The target was an IDEAL domain protein from Bacillaceae: MVKILLEYDLLIFQCCFKYTVFKFTNIDKTYYAAVVEMSDRGGEFEIIQSKVLNDLSDAKKYLLELNELNFRSDDIDELNESIHFLEE

The starting binder was an antibody Fv: VH: EVQLVQSGAEVKKPGESLKISCKGSGYDLTKYALGWVRQMPGKGLEWMGMIYWSLDFIYYSEKFKVQVTISADKSISTAYLQWSSLKASDTAMYYCARENKDLPSALDYWGQGTLVTVSS VL: DIVMTQTPLSLSVTPGQPASISCRSSQSLLDSKGKTFLHWYLQKPGQSPQLLIYEASNRFSGVPDRFSGSGSGTDFTLKISRVEAEDVGVYYCMQGIQASRTFGQGTKVEIK

This is the structural model for those sequences.
Amino acid sequence: MVKILLEYDLLIFQCCFKYTVFKFTNIDKTYYAAVVEMSDRGGEFEIIQSKVLNDLSDAKKYLLELNELNFRSDDIDELNESIHFLEE
Amino acid sequence: EVQLVQSGAEVKKPGESLKISCKGSGYDLTKYALGWVRQMPGKGLEWMGMIYWSLDFIYYSEKFKVQVTISADKSISTAYLQWSSLKASDTAMYYCARENKDLPSALDYWGQGTLVTVSS
Amino acid sequence: DIVMTQTPLSLSVTPGQPASISCRSSQSLLDSKGKTFLHWYLQKPGQSPQLLIYEASNRFSGVPDRFSGSGSGTDFTLKISRVEAEDVGVYYCMQGIQASRTFGQGTKVEIK
Repeated sequence: MVKILLEYDLLIFQCCFKYTVFKFTNIDKTYYAAVVEMSDRGGEFEIIQSKVLNDLSDAKKYLLELNELNFRSDDIDELNESIHFLEE
Repeated sequence: EVQLVQSGAEVKKPGESLKISCKGSGYDLTKYALGWVRQMPGKGLEWMGMIYWSLDFIYYSEKFKVQVTISADKSISTAYLQWSSLKASDTAMYYCARENKDLPSALDYWGQGTLVTVSS
Repeated sequence: DIVMTQTPLSLSVTPGQPASISCRSSQSLLDSKGKTFLHWYLQKPGQSPQLLIYEASNRFSGVPDRFSGSGSGTDFTLKISRVEAEDVGVYYCMQGIQASRTFGQGTKVEIK
């Protein structure tokens, strides 16, 4: 079973950075994938970051840290709020 | 003190490979993107592309996308610009420059430049 | 890609007199958050370029207040209120609204 916990489009430099968090449940195992894709001026999306994590908290930490390192706070405040509020 | 120190001048023949470097110091390189800019003799500045260190993401100008490779080694704080087969038209000065995430797209500090001369 | 056009391409100025450089973009440089992604650089003879003005009108650290930037949308101006000998060089505008940045052709400023 695959569930999407987050879908968010960050628009900067006329690019779309699409953030997706997946929850995978397979029998007794649960894991998460955090994926960032980029499209330039409406072009094809390319995966630019992806990471598989065991906990939702680790997925949040990964994306929050990534955002802090790469983007100005004014651009990421809404995205970071959406990440903080992710629930299982 | 923020510094971008580039490798020394190069004299090459057409068809040879080349890799030039830009080493950053005095700041947290993971918080800044690094761009490459070409200046052909007597000409203006041309933006070639940029590497976002923490995203492992490289964006190329369409003009340079198939002509060069941008890469980095985070362990030694060094970015690279590389040609697999140089042409005489690659003769130019090459600058590295960093983008401050808080001044997005602005190139706030520049390296000293690397002169590449490609001639028969 | 966005085309950046500077005028004039060359400018001779008597010391102490003002100078004005125009930069035009083929598309608006204003983003949805009200930021204008137009930056100005100076390349002095034999030196690397240096940032002068970011986001159309903000002086970068250490830049004298005789430098000022203005404009919006597609039309931008760099002004030097009183040109000094150390202001000699080539001035470039650059757009940063797209990931694929582009420079203007440059404006050479000389002292008469």

The site took in the target's helical residues Leu66, Glu68, Leu69, Asn70, Asp74 and Asp75, strand residues including Met38, Asp40, Ile48 and Gln49, and loop residues Phe13, Gln14, Arg41, Phe71 and Arg72. It offered hydrophobic surface closely mixed with polar and charged groups.

Antibody residues are marked HC for the heavy chain or LC for the light chain, and unmarked residues belong to the target. Numbering runs sequentially along each chain. Every structure here was computed rather than measured, so take each effect on binding as a prediction. We compared each candidate with the working design, the best so far, beginning with the starting antibody.

Carrying HC L55Y, the first candidate's modeled complex appeared far less stable than the starting one. HC Leu55, in CDR-H2, had rested against Leu66 and Asn70, with a backbone hydrogen bond to Gln49. The variant could not be placed reliably, but a rigid aromatic ring may have been too bulky for a spot that suited leucine. We kept the leucine.

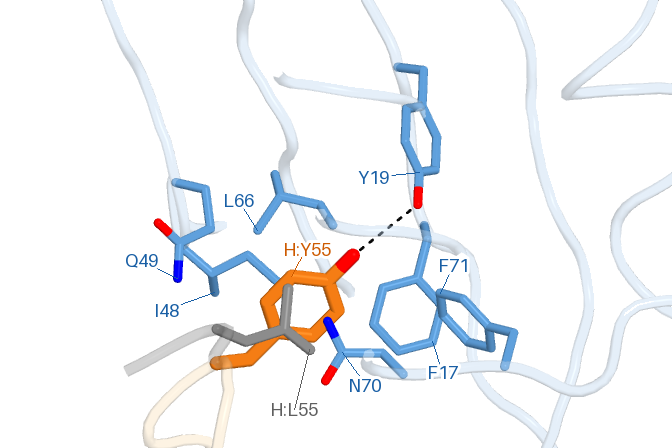
HC L55Y, with the old side chain gray, the new one orange, and target residues including Gln49, Leu66 and Asn70 blue. Dashes in these pictures mark polar contacts in a single prediction; the discussion ignores those that don't recur across predictions.

Our model suggested that LC G96Y greatly hindered recognition of the target. LC Gly96, in CDR-L3, had only grazed Phe13. Although no dependable structure emerged, tyrosine plausibly needed more room than there was beside that ring. The change was dropped.

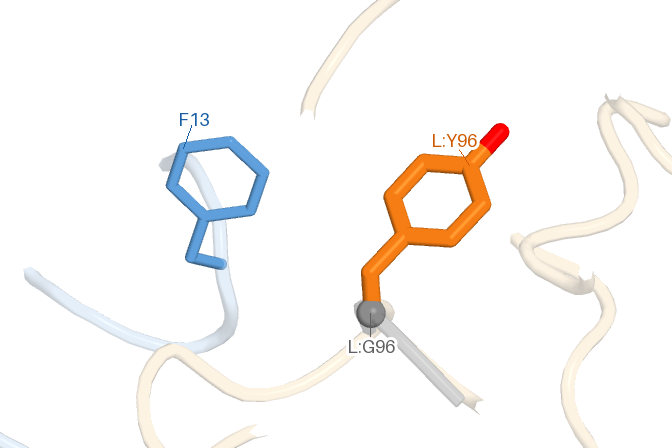
LC G96Y beside Phe13, laid onto the earlier design's pose.

Predicted binding by the variant with HC F57L, LC Q98Y and LC R101I trailed far behind that of the working design. HC Phe57 had covered the hydrophobic Met38 and Ile48, LC Gln98 had hydrogen-bonded to Gln14 and Arg41, and LC Arg101 had lain against Phe13. With the new arrangement uncertain, any of these replacements could have been responsible.

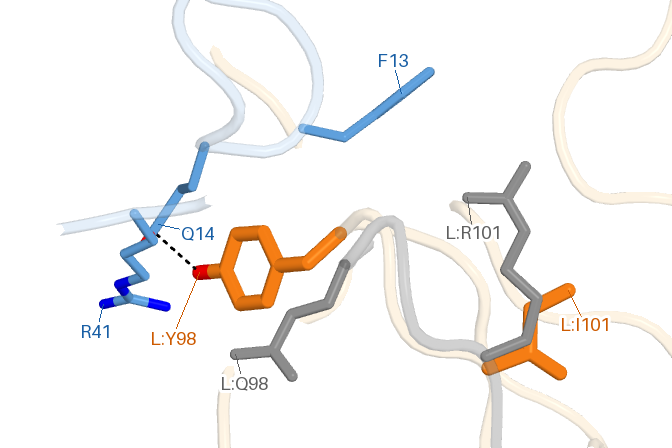
LC Q98Y and LC R101I with Phe13, Gln14 and Arg41.

What HC L55S with LC E55Q produced was much weaker predicted binding. Serine offered little of the hydrocarbon that HC Leu55 had set against Leu66, and neutral glutamine could not reproduce the salt bridge from LC Glu55, in CDR-L2, to Arg72. Both explanations remained inferences, since the model settled on no clear binding mode.

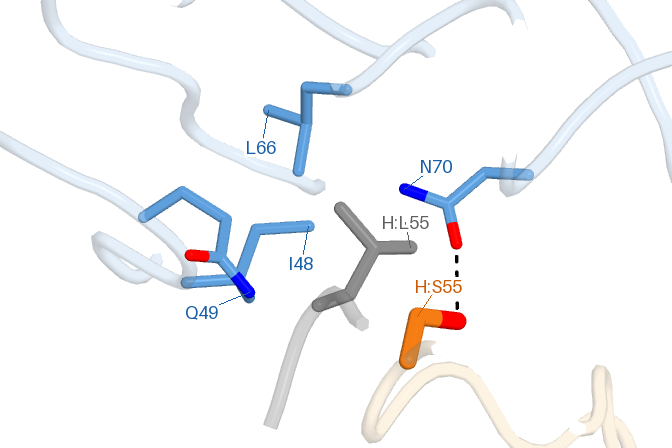
HC L55S with Ile48, Gln49, Leu66 and Asn70.

With HC S105D and LC F37Y, the computed complex appeared far less stable than the working design's. HC Ser105 in CDR-H3 and LC Phe37 in CDR-L1 had both leaned on Phe13. The new geometry was unresolved, but a charge or an extra hydroxyl may have been costly to bury beside that nonpolar ring.

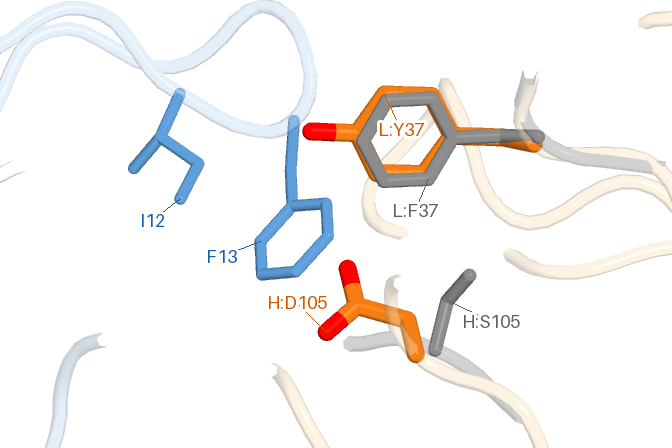
HC S105D and LC F37Y near Ile12 and Phe13, laid onto the earlier design's pose.

Modeling suggested that HC T30E, LC E55Q and LC Q98F together hindered recognition. HC Thr30 had merely brushed Leu69. The light-chain changes removed the charge that paired with Arg72 and the amide that bonded to Gln14 and Arg41. Losing those polar partners was a reasonable explanation, though we had no trustworthy structure to check it against.

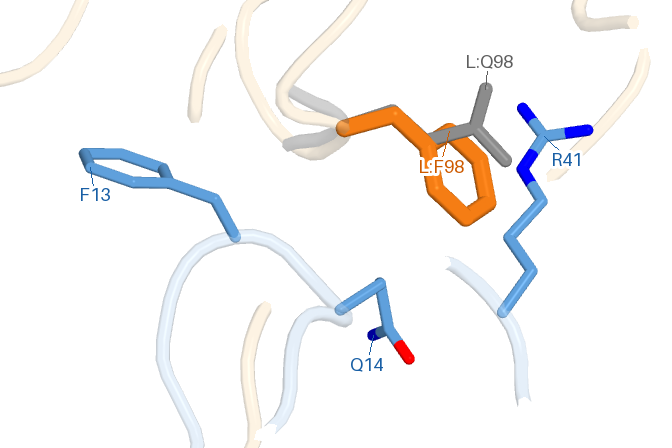
LC Q98F with Phe13, Gln14 and Arg41.

Computed binding by the candidate with HC S105G, LC F37T and LC I97D fell short of the working design's. Its placement was uncertain. The smaller residues at HC 105 and LC 37 probably covered less of Phe13, while aspartate put a charge where LC Ile97 had nestled against Gln14. The starting antibody remained the working design.

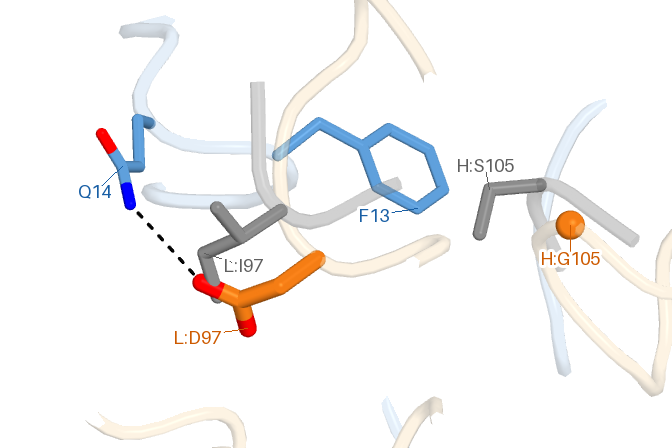
LC I97D and HC S105G with Phe13 and Gln14.

What LC K35Y produced was tighter predicted binding. LC Lys35, in CDR-L1, had held its positive charge close to Arg72. Tyrosine instead lay against Arg72 and Asp74 and hydrogen-bonded to Asp74. Trading repulsion for a neutral ring with a hydroxyl apparently outweighed some costs nearby: HC Ser105 lost its packing with Phe13, LC Lys33 lost its salt bridge to Asp75, and LC Asp31 came near that same acid. This candidate became the working design.

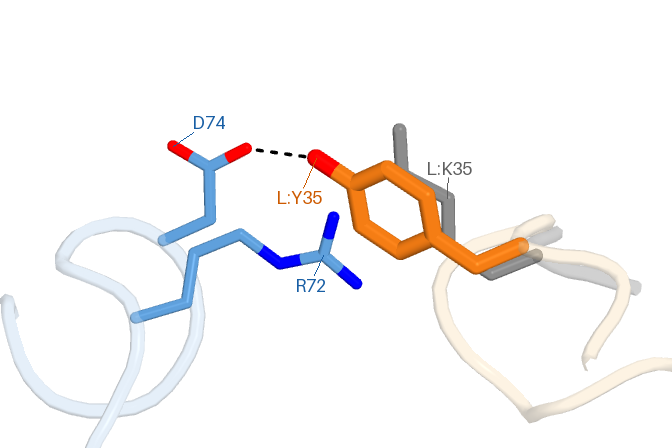
LC K35Y with Arg72 and Asp74.

Carrying HC T30L, HC Y52R and LC G96A, the modeled complex appeared more stable than the working design's. HC Tyr52, in CDR-H2, had only skimmed Phe13 and Asn70. Arginine, long and rich in hydrogen-bond donors, packed against Asn70 and bonded to its side chain and backbone. HC 30 still made only slight contact with Leu69, as did LC 96 with Phe13. The visible gain was at the arginine, but this candidate did not separate the effects. All three changes were carried forward.

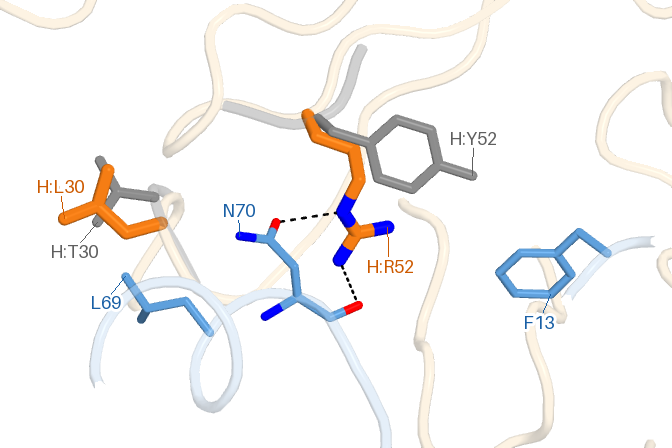
HC Y52R and HC T30L with Phe13, Leu69 and Asn70.

Our model suggested that HC K101G with LC I97L severely hindered recognition. HC Lys101, in CDR-H3, had stretched along Asn70 and Phe71 and hydrogen-bonded to the Phe71 backbone, whereas LC Ile97 by now scarcely met Phe13 and Gln14. Glycine could replace neither the lysine's reach nor its amine, a plausible cause, although the changes came together and gave no reliable structure.

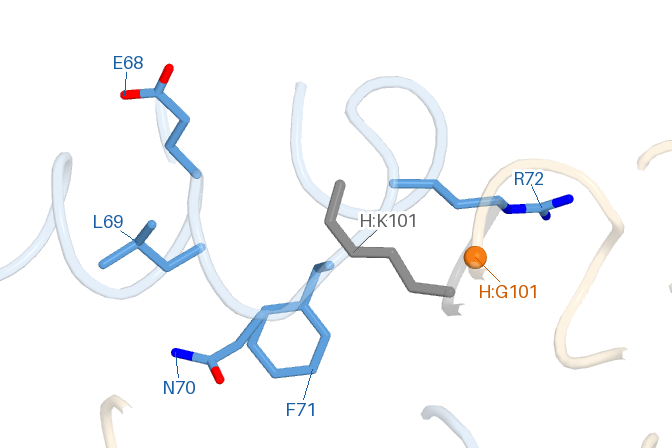
HC K101G beside the target's Glu68 through Arg72.

Expected binding by the variant with HC L30N, HC S54N and HC K101G lagged far behind the working design's. The lysine side chain was again gone. HC Ser54 had also fitted against Leu69 and bonded to Asn70, a spacing that the larger asparagine might not have preserved, while HC Leu30 had been peripheral. The model left the new contacts unsettled.

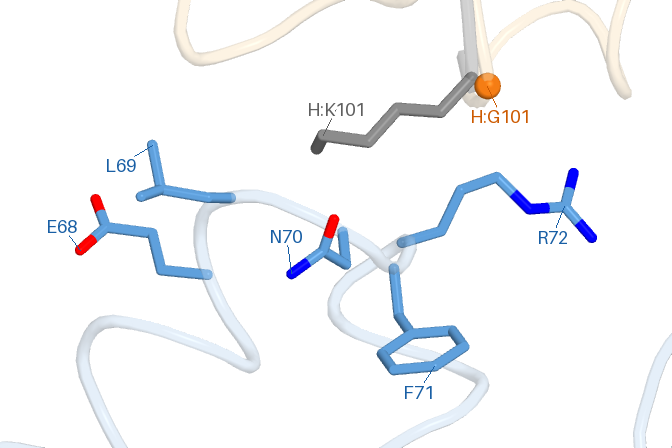
HC K101G with target residues including Asn70 and Phe71.

What HC Y59L with HC K101R produced was much weaker computed binding. HC Tyr59 had contacted Met38 and hydrogen-bonded to Asp40; leucine touched Cys15 and Asp40 but had no hydroxyl to offer. HC Arg101 bonded to the backbones of Glu68, Leu69 and Phe71 and lay against Phe71 and the positive Arg72. Contacts around HC Ser54 and HC Leu55 shifted, and LC Asp1 lost its salt bridge to Arg41. The polar losses may have outweighed the new bonds, and neither change was kept.

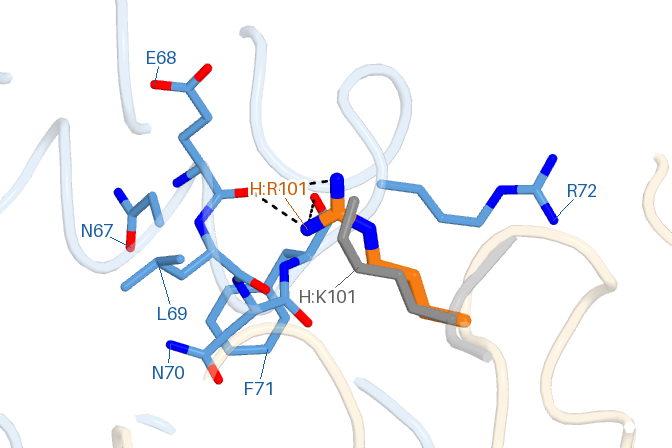
HC K101R beside the target's Asn67 through Arg72.

With HC L30S, LC A99S and LC R101Y, the predicted complex appeared far less stable than the working design's. LC Ala99 had shared a backbone hydrogen bond with Phe13, while LC Arg101 and HC Leu30 had only light contacts. Disturbance of CDR-L3 around Phe13 was possible, but without a credible placement the contacts did not explain so large a loss.

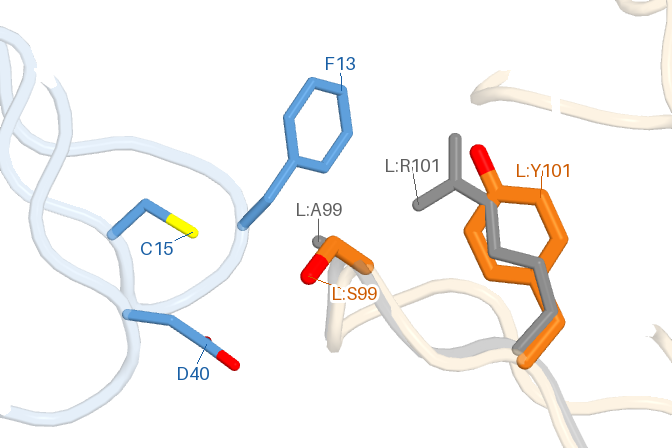
LC A99S and LC R101Y near Phe13, Cys15 and Asp40, laid onto the earlier design's pose.

The model suggested that HC L55D strongly hindered recognition. HC Leu55 had been seated among Gln49, Leu66 and Asn70, where a carboxylate would probably have shed water with little compensation. No firm structure emerged. Taken with the tyrosine result, this pointed to a need for both nonpolar character and a leucine-like shape.

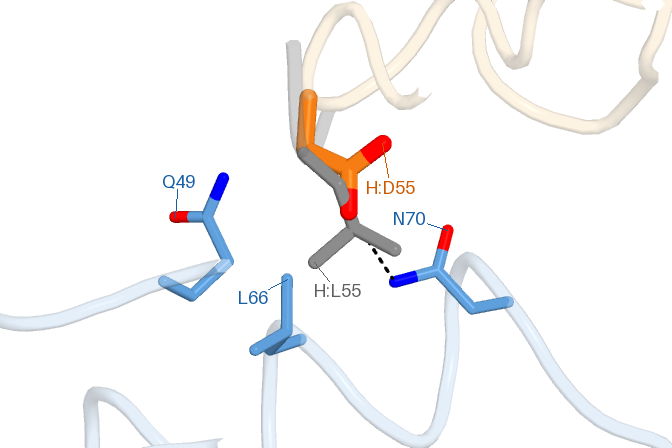
HC L55D with Gln49, Leu66 and Asn70.

Predicted binding by the candidate with HC I58S, HC K101G and LC Y35N trailed the working design's by a wide margin. HC Ile58 had made no consistent target contact, but the other changes removed the lysine along Asn70 and Phe71 and the ring against Arg72 and Asp74. Shorter residues presumably could not reach as well, though their positions stayed in doubt.

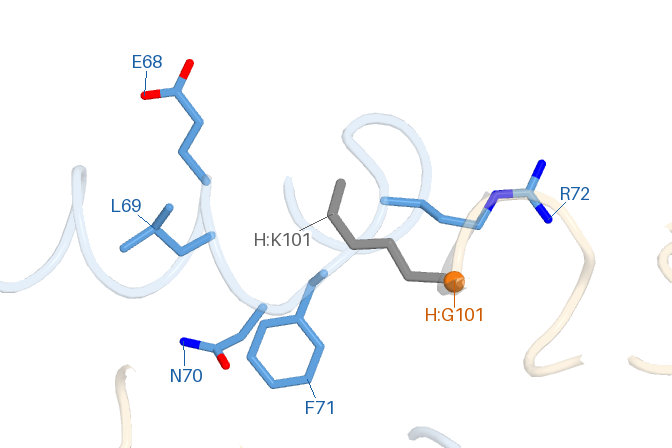
HC K101G with target residues including Asn70, Phe71 and Arg72.

What HC R52Y, HC S54E and LC Y35L produced was weaker modeled binding. HC Tyr52 still touched Asn70 but lacked the arginine's hydrogen bonds. HC Glu54 stayed against Leu69 and gained a backbone bond to Gln49, while losing the serine's bond to Asn70. LC Leu35 retained Arg72 but let go of Asp74. Despite some new packing nearby, the bonds from HC Leu55 to Gln49 and HC Lys101 to Phe71 also disappeared. Packing seemed a poor substitute for this polar network, and the working design stood.

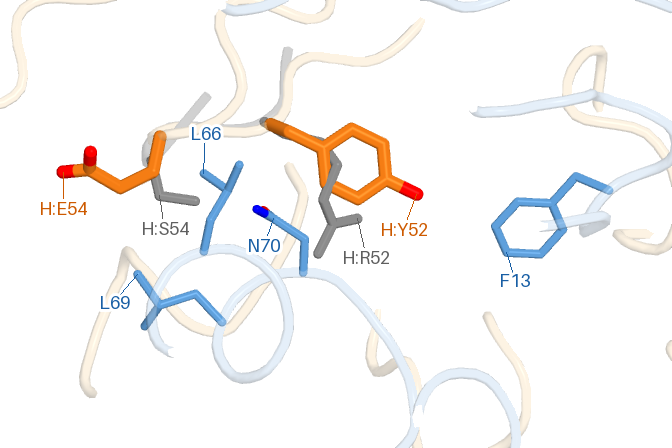
HC S54E and HC R52Y with Phe13, Leu66, Leu69 and Asn70.

Carrying LC Q98L, LC A99L and LC R101V, the computed complex appeared much less stable than the working design's. LC Leu98 still touched Gln14 but lost the glutamine's hydrogen bonds to Gln14 and Arg41. LC Leu99 pressed against Phe13 and Cys15 without the alanine's backbone bond to Phe13, and LC Val101 lost even the arginine's glancing contact. This edge of the site apparently needed polar partners, so we set these changes aside.

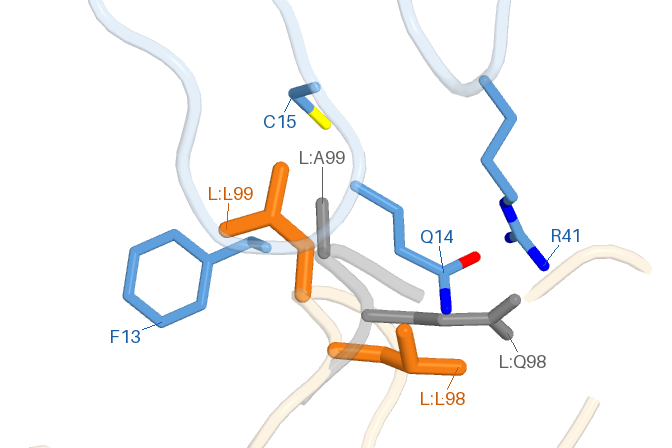
LC Q98L and LC A99L with Phe13, Gln14, Cys15 and Arg41.

Our model suggested that HC K31F with HC P104S enhanced recognition. In CDR-H1, HC Lys31 had rested on Leu69, and the broader phenylalanine covered Glu68 as well. In CDR-H3, HC Pro104 had hardly reached Arg72, whereas serine hydrogen-bonded to it. HC Arg52 and HC Lys101 gained bonds to the backbones of Leu69 and Glu68, respectively, while HC Leu55 lost its backbone bond to Gln49. Either change, or both, could have helped, and both were kept.

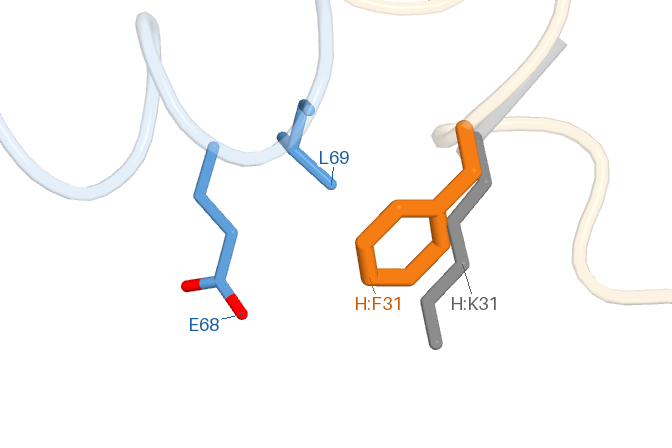
HC K31F with Glu68 and Leu69.

That candidate was the best overall, with predicted binding far stronger than the start's. It carried HC T30L, HC K31F, HC Y52R, HC P104S, LC K35Y and LC G96A.

Its sequence was: VH: EVQLVQSGAEVKKPGESLKISCKGSGYDLLFYALGWVRQMPGKGLEWMGMIRWSLDFIYYSEKFKVQVTISADKSISTAYLQWSSLKASDTAMYYCARENKDLSSALDYWGQGTLVTVSS VL: DIVMTQTPLSLSVTPGQPASISCRSSQSLLDSKGYTFLHWYLQKPGQSPQLLIYEASNRFSGVPDRFSGSGSGTDFTLKISRVEAEDVGVYYCMQAIQASRTFGQGTKVEIK

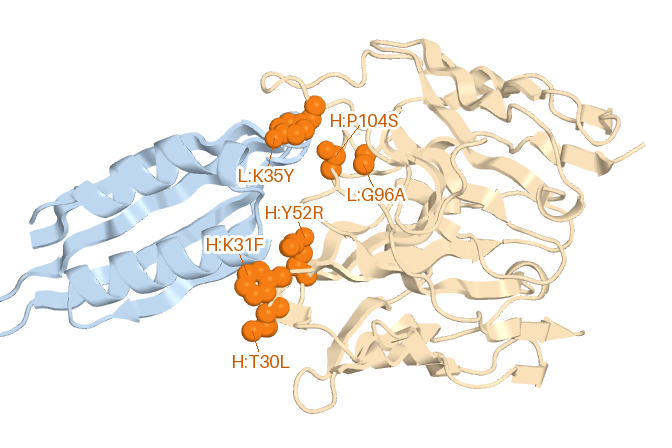
The whole final complex, with the target pale blue, the antibody pale orange, and side chains that differ from the start as orange spheres.

So what did this target want from a binder? The predictions most directly favored leucine at HC 55 against Leu66, tyrosine over lysine at LC 35 beside Arg72 and Asp74, and a small residue at LC 96 beside Phe13. Each of those positions was changed on its own.

From the combined changes, with less certainty, they favored hydrogen-bond donors along Glu68 through Phe71, supplied by HC Arg52, HC Ser54 and HC Lys101. They also favored aromatic cover from HC Phe31 over Glu68 and Leu69 and from HC Phe57 over Met38 and Ile48. The preferred polar partners were HC Tyr59 for Asp40, HC Ser104 for Arg72, and LC Gln98 for Gln14 and Arg41, with LC Ala99 bonded to the Phe13 backbone.

The predictions argued against charge or aromatic bulk at HC 55, a like charge facing Arg72, and crowding around Phe13. They also disfavored every combination that cut HC Lys101 back to glycine or gave up the amide of LC Gln98.